# Fitting a minibinder to an RNase H domain

A protein surface that mixes charged, polar and greasy groups poses a problem of compensation. A binder has to strip water from that surface, and each polar group it buries needs a new partner. Here the surface belonged to an RNase H type-1 domain-containing protein from Fervidobacterium, and the binder was a 94-residue minibinder.

Target sequence: MNGVIRVYTDGSYKNGMISYGFMLYGFGFDGTIKVSTSRPGTTLQNVEAELKAVLEALKYLKRNYGELNNYTIILCYDLELIKSILTNPRAQARNGYLRNYVEQFRILQQSLGCKILFEKVKGHYHEIHNRLDRAVRRKLNEVLASA

Starting binder: QTLTITTKIDGKEVSKKKLDDDGNSADVEVYLKKGTYELYVRAVVKDDDDPDDVRTFSKTTTFTVEAEEEEKVAININVDPDGDKINVNIFFLD

Predicted starting complex, target first:
Amino acid sequence: MNGVIRVYTDGSYKNGMISYGFMLYGFGFDGTIKVSTSRPGTTLQNVEAELKAVLEALKYLKRNYGELNNYTIILCYDLELIKSILTNPRAQARNGYLRNYVEQFRILQQSLGCKILFEKVKGHYHEIHNRLDRAVRRKLNEVLASA
Amino acid sequence: QTLTITTKIDGKEVSKKKLDDDGNSADVEVYLKKGTYELYVRAVVKDDDDPDDVRTFSKTTTFTVEAEEEEKVAININVDPDGDKINVNIFFLD
């Protein structure tokens, strides 16, 4: 039986730290949130965090399921930029400094073996994304306050 | 703390976003023809506990659209209010 997993992602940058997280719905997930922080590895600030959130979600799914050949992942994005970077070859060519993230995404997608679709967060679904956004920003602020 | 981010391209406002709950980024998508554009971003930071504590800072930069056809441009703005910094990343999404 084919399954659908909806993935929400978010990232934030402030004061030399990034926070990035994902939230999962469907097929055994009921709003599971995971958030990480790190020092940035690039000058892209919250855009780096957003891309790492996608990669971490796919890594998490790979660890928990292995291959998902008969599944569909729906990446529910807020920023059109993220969809364009990950799906549009001309955007990828014109923004070559992002090649490492695009390459990791492709490797993870191939390793999972599933279809990945993109869906824009719309209207009332913003409240779902807002839960993740608040969690990501709270974690960032907690880490910064501890410094 | 409340942050308002205003974005202008060649003097025309293309975005104004008020961010509550310590939000600090804005994203603007526009379609632009070939040309060189002046990007102006203004940040206003207001302390929720002290209405007289208002800080304003801005950044101006230029960017060029090379495509002969109209191109979708993403402007990513990240504000670091503690250091009065505005960081801008420009992506071409055609």

Nothing was measured in a lab: every structure was computed, and every effect on binding is a prediction drawn from those structures. Each round tested one or more replacements on the best design so far, called the working design. Replacements always refer to the binder.

## Round 1: P81D

With P81D, the binder's predicted hold on the target was essentially unchanged. The loop proline had made no steady contact, whereas aspartate formed a salt bridge with target K14. Nearby, binder D82 lost its hydrogen bond to target N15 and binder N78 stopped resting on target Y13, which may have cancelled the gain. Proline stayed.

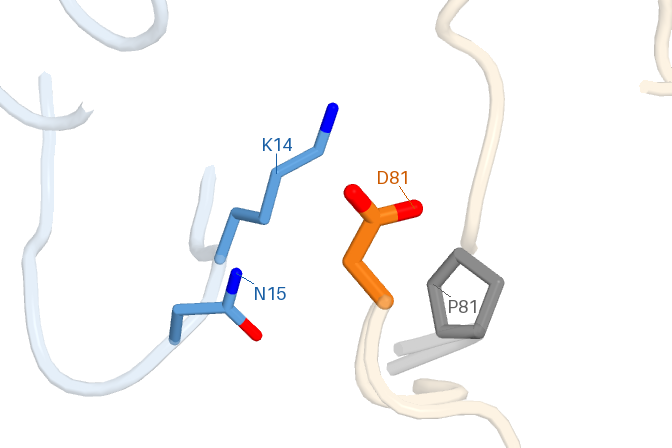
P81D beside target K14 and N15, with the old side chain in gray, the new one in orange and target residues in blue. Dashes in these pictures mark polar contacts in a single prediction; only those that persist from model to model count as bonds in the text.

## Round 2: S25E/D94A

For S25E/D94A, the computed effect on binding was neutral. On strand 3, glutamate kept serine's hydrogen bond to target N46 and also lay against that residue. At the binder's tail, alanine settled against target R90, which aspartate had only grazed. Binder N78 gained a hydrogen bond while D82 lost one, and the pair was set aside.

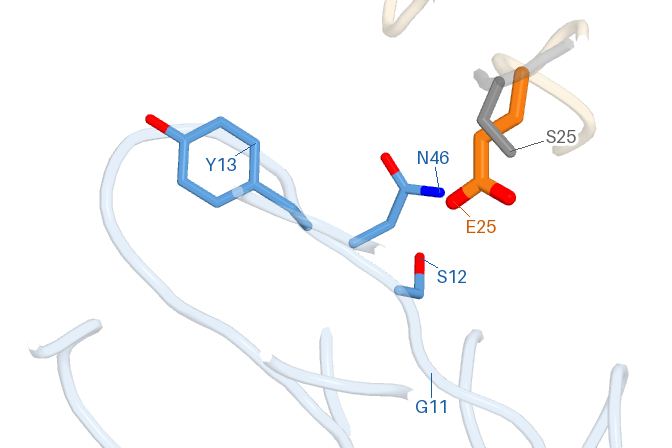
S25E with target S12, Y13 and N46.

## Round 3: G23R

The G23R variant was predicted to bind better. The loop glycine had hardly reached target R137, but arginine lay along it and formed a salt bridge with target D133. Binder D22 also paired with target K14. The new contacts apparently outweighed the cost of bringing positive charges together, and G23R entered the working design.

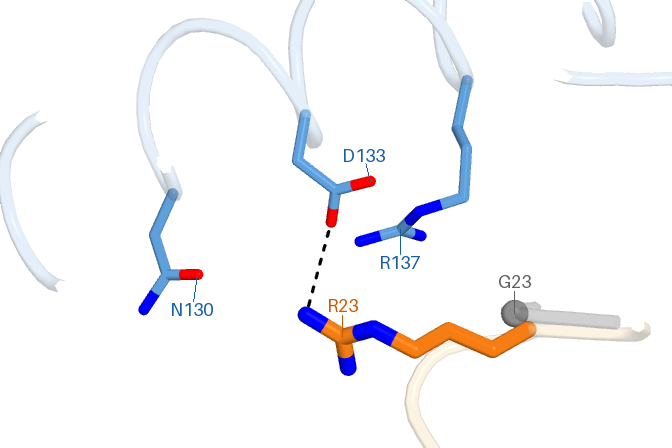
G23R with target N130, D133 and R137.

## Round 4: N78D/D94L

In the N78D/D94L variant, the modelled association was weaker than in the working design. On strand 6, aspartate gave up asparagine's hydrogen bond to target N46 and its contact with target Y13, perhaps because it lacks the amide's hydrogen bond donor. Leucine at the tail forfeited a salt bridge that D94 had been making with target R90. Either loss could have mattered, and neither replacement was kept.

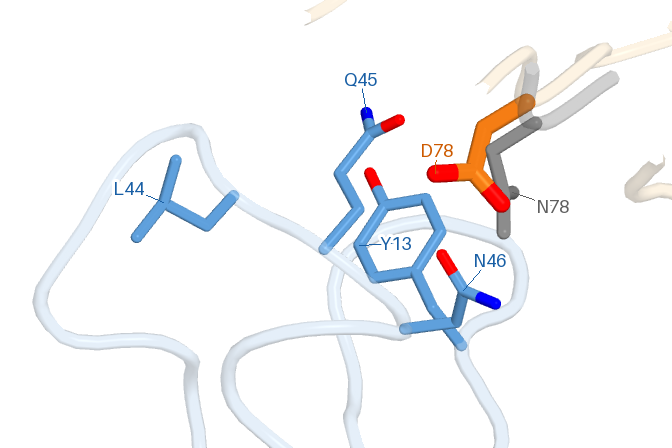
N78D with target Y13, L44, Q45 and N46.

## Round 5: D21E/N24H

Modelled together, D21E/N24H appeared to impair binding. In this binder loop, D21 had hydrogen-bonded through its backbone to target R137, and N24 had bonded to the backbone of target Y13. Glutamate found no steady partner, and histidine leaned on target K14 instead. The larger side chains may have disturbed the loop's fit, and both were dropped.

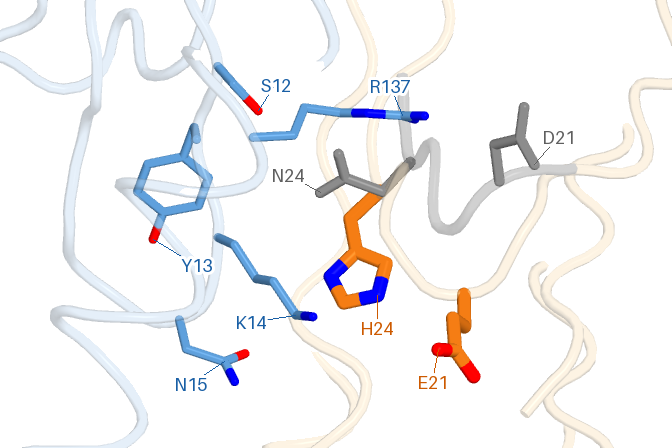
D21E/N24H with target Y13, K14, N15 and R137.

## Round 6: S25P/D82G/I90L

S25P/D82G/I90L was predicted to be unfavorable for binding. Proline could not keep serine's hydrogen bond to target N46, and glycine lost aspartate's bond to target N15, although L90 on strand 7 gained a backbone bond to target Y97. Binder D21, R23 and N24 also lost polar links. Proline might have distorted the neighboring loop, but its effect was not isolated, and the set was discarded.

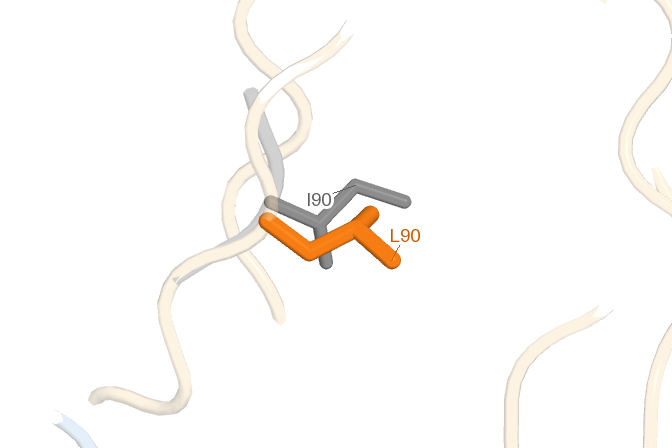
I90L, with no target residue close enough to be drawn.

## Round 7: N78L

With N78L, the computed grip on the target loosened. Leucine still sat against target Y13 and Q45 but could not hydrogen-bond to target N46, and binder D22, N24 and S25 lost hydrogen bonds too. Together with round 4, this suggested that the position suits a neutral amide, able both to donate and to accept. Asparagine remained.

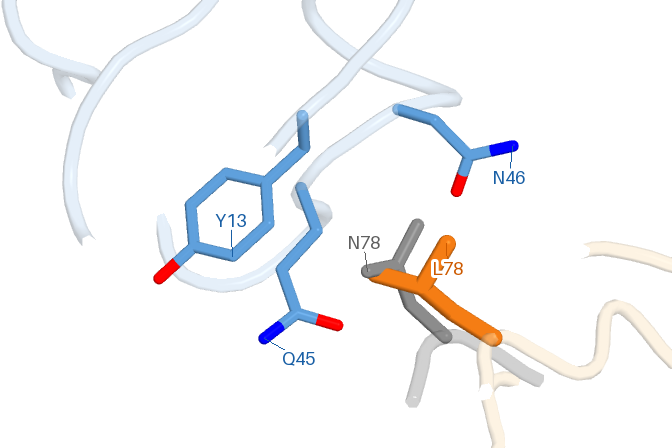
N78L with target Y13, Q45 and N46.

## Round 8: R23N

For R23N, the predicted effect on binding was unfavorable. Asparagine still touched target R137 and removed the like-charge pairing, but it gave up the salt bridge to target D133. Binder N24 also lost its bond to target Y13. Since arginine had now outperformed both glycine and asparagine, its reach and charge probably mattered, and it was retained.

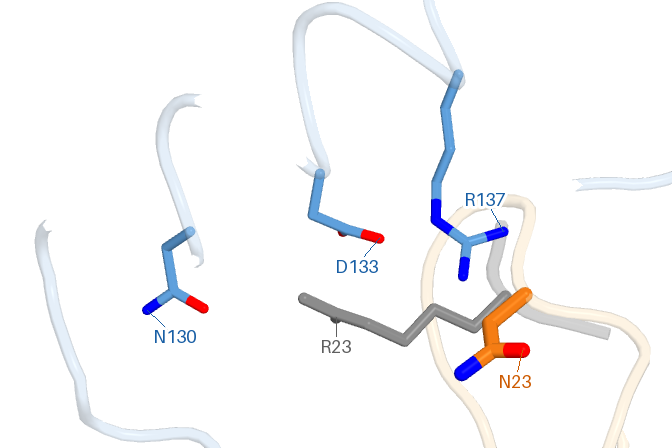
R23N with target N130, D133 and R137.

## Round 9: E29I/F92Y

The E29I/F92Y variant was expected to bind more tightly. On strand 3, E29 had rested against target E80, acid beside acid. Isoleucine largely withdrew from that contact, and binder K72 formed a salt bridge with E80. On strand 7, tyrosine stayed against target R94 but lacked phenylalanine's backbone bond to target N95. Relief of repulsion is a plausible explanation, though the replacements were never separated. Both were carried forward.

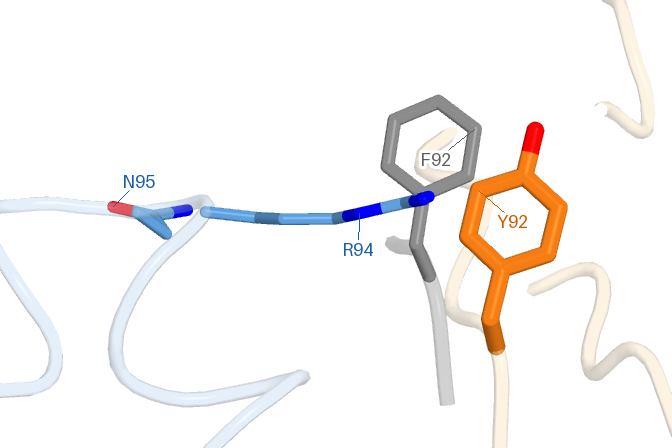
F92Y with target R94 and N95.

## Round 10: D20K/A74G

In the D20K/A74G variant, predicted binding was about as strong as in the working design. Loop position 20 had no steady partner with either charge, and glycine on strand 6 removed only a glancing contact with target L81. Little changed at the interface, and the pair was not adopted.

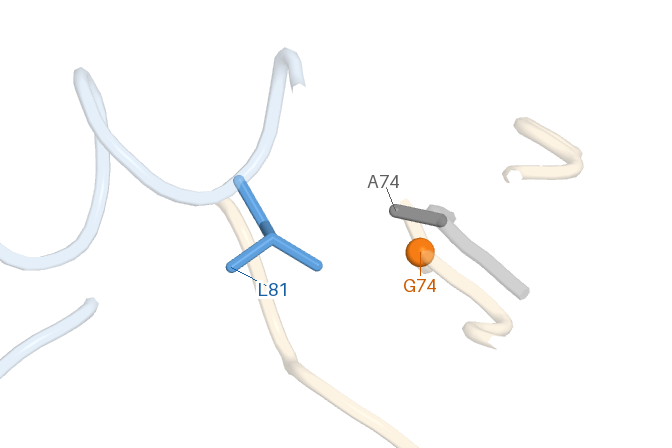
A74G with target L81.

## Round 11: D20K/F91I

The model of D20K/F91I pointed to poorer binding. Position 20 again stayed clear of the target, while isoleucine on strand 7 met the same hydrophobic patch as phenylalanine: target V47, L81 and I85. The smaller side chain may have filled it less well, but the contacts did not explain the decline. The working design stood.

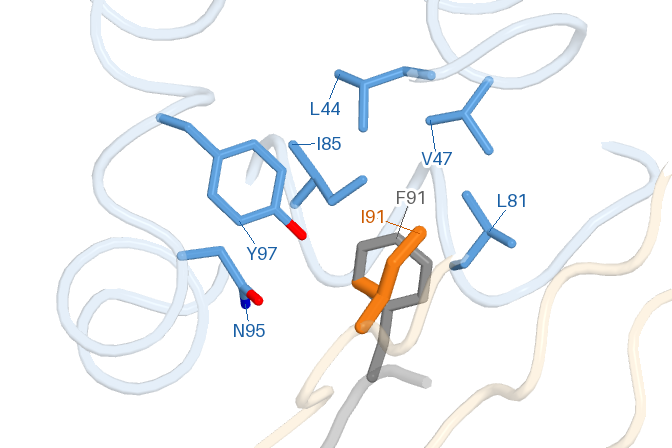
F91I with target V47, L81, I85 and Y97.

## Round 12: F91K

F91K was computed to be strongly unfavorable for binding. Lysine touched target L81 and hydrogen-bonded to target Y97, but abandoned target V47 and I85. Placing a charge in a greasy patch, with no salt bridge to repay the loss of water, probably cost far more than the hydrogen bond returned. It was rejected.

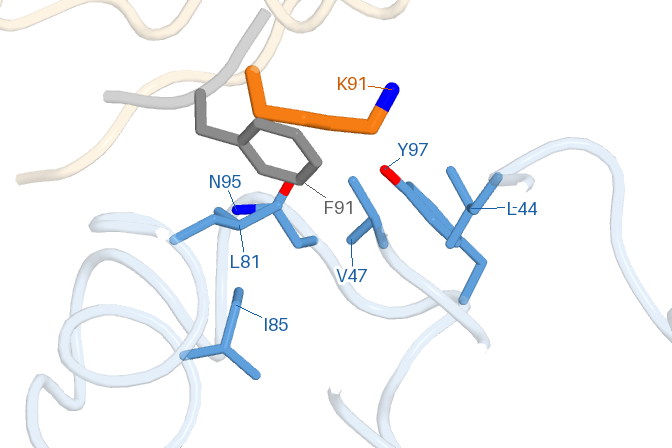
F91K with target V47, L81, I85 and Y97.

## Round 13: K18T/R55K

With K18T/R55K, the binder's modelled hold tightened. Neither position, on strands 2 and 5 respectively, made steady contact with the target before or after. Binder I90 gained a backbone hydrogen bond to target Y97, so the effect may have been indirect, though its cause was unclear. Both replacements joined the working design.

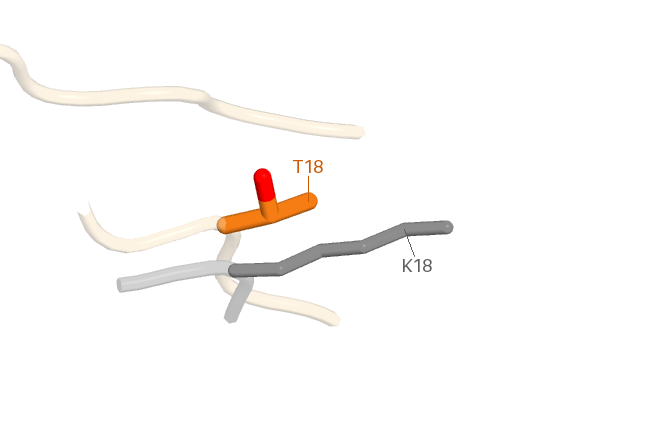
K18T, with no target residue near enough to appear.

## Round 14: E71R/L93K

For E71R/L93K, the predicted effect on binding was heavily unfavorable. Arginine on strand 6 broke glutamate's salt bridge with target R94 and put positive charge near target R90. Near the tail, lysine traded leucine's contact with target L81 for polar bonds to target E80 and S84, while binder K72 lost its own bridge to E80. Charge reversal, lost hydrophobic contact and competition for E80 could all have contributed. Neither replacement was kept.

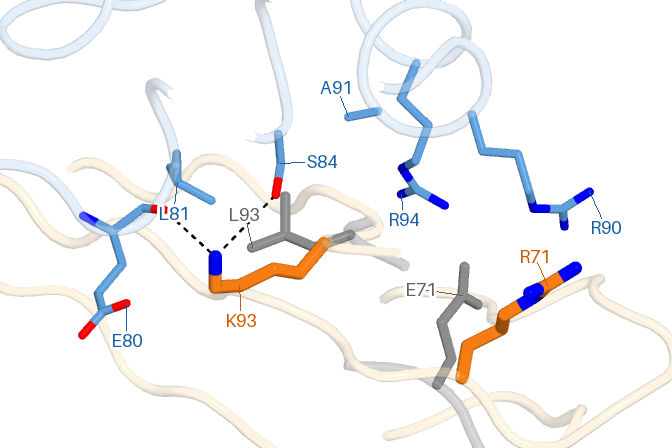
E71R/L93K with target E80, L81, S84, R90 and R94.

## Round 15: D22G/N76E/F91I

The D22G/N76E/F91I variant was predicted to bind better. Loop position 22 had only skimmed the target, so glycine gave up little. On strand 6, glutamate lost asparagine's hydrogen bond to target N46 but lay across target V47 and L81. Isoleucine kept phenylalanine's contacts with those same residues and reached target I85 in place of Y97 and L98. Binder N89 also gained a hydrogen bond to the backbone of target L44.

All three were carried forward. F91I had been part of a setback in round 11, so its value may depend on its neighbors, or the other replacements may have supplied the gain.

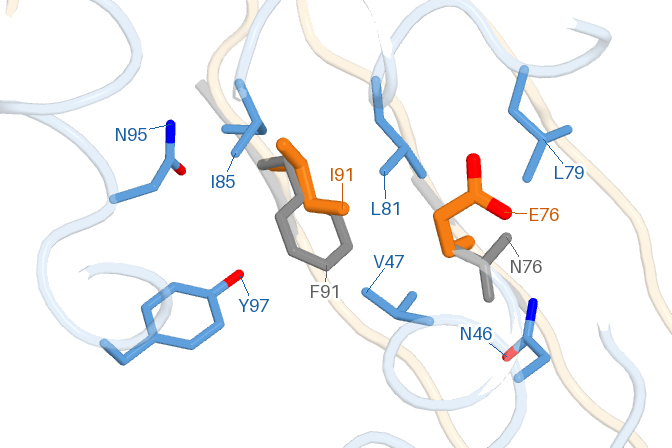
N76E/F91I with target N46, V47, L81, I85 and Y97.

## Round 16: E66Y

In the E66Y variant, the computed interaction was about as strong as in the working design. Glutamate and tyrosine alike merely brushed target R94, suggesting that this loop position was too peripheral for its chemistry to count. Glutamate stayed.

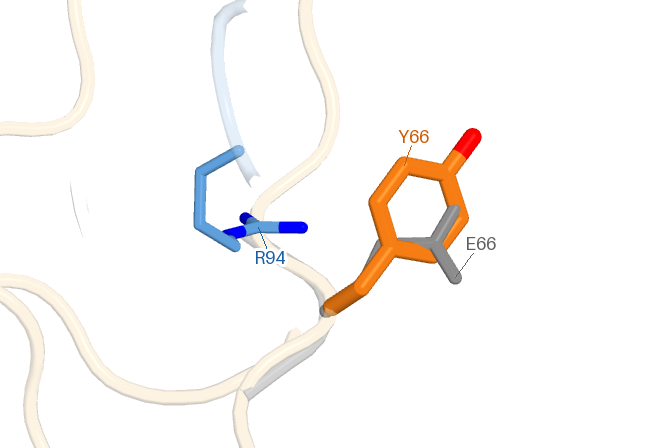
E66Y with target R94.

## Round 17: E71D

When modelled, E71D appeared to leave binding unaffected. The shorter acid preserved the salt bridge with target R94, and binder D94 added a backbone hydrogen bond to that arginine. Alongside round 14, this suggested that charge mattered more than length here. The working design kept E71.

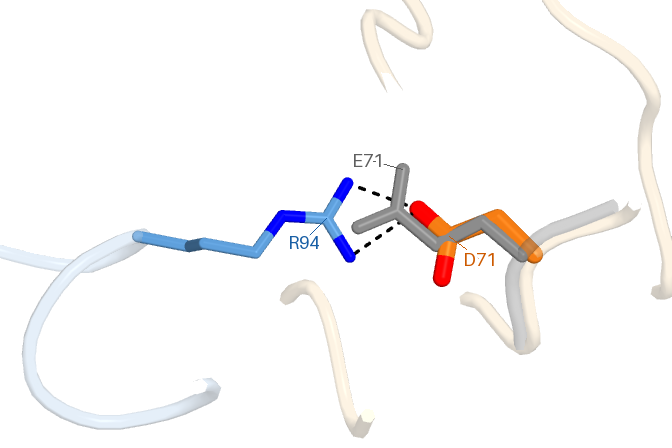
E71D with target R94.

## The final design

The best design overall emerged from round 15. It carried K18T/D22G/G23R/E29I/R55K/N76E/F91I/F92Y and was predicted to bind far better than the starting binder, with a confidently modelled interface.

Final binder: QTLTITTKIDGKEVSKKTLDDGRNSADVIVYLKKGTYELYVRAVVKDDDDPDDVKTFSKTTTFTVEAEEEEKVAIEINVDPDGDKINVNIIYLD

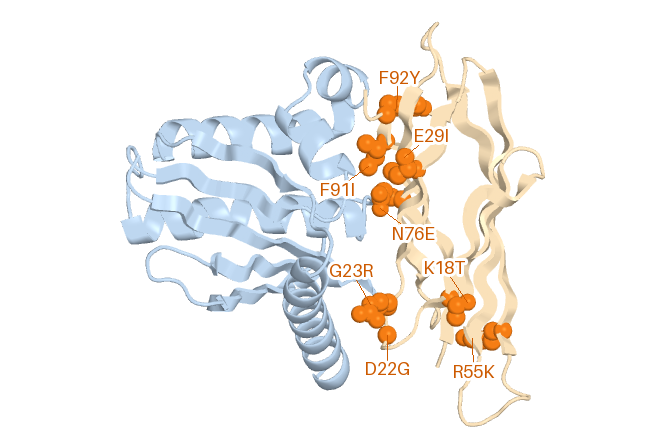
The final complex, with the target in pale blue, the binder in pale orange and side chains that differ from the start as orange spheres.

## What this target wants

The predictions favored a hydrophobic center with matched polar groups around it. Binder position 91 needed a nonpolar side chain against target V47, L81 and I85, with phenylalanine or isoleucine serving in different backgrounds. E76 and L93 also covered target L81, while the backbone of binder residues 90, 92 and 93 hydrogen-bonded to the target.

Around that center, the models favored arginine at binder position 23 for target D133 and an acid at 71 for target R94, with binder K72 left to pair with target E80. Asparagine suited position 78, beside target Y13, Q45 and N46. Binder D21, N24 and D82 supplied further polar links, though they were only ever replaced in combinations.

The clearest thing to avoid was lysine at position 91, and the predictions also went against leucine at 78 and asparagine at 23. Jointly tested replacements gave more tentative warnings against positive charge at 71 or 93, proline at 25 and an acid facing target E80. New salt bridges or hydrogen bonds did not reliably improve predicted binding when existing contacts were lost along the way.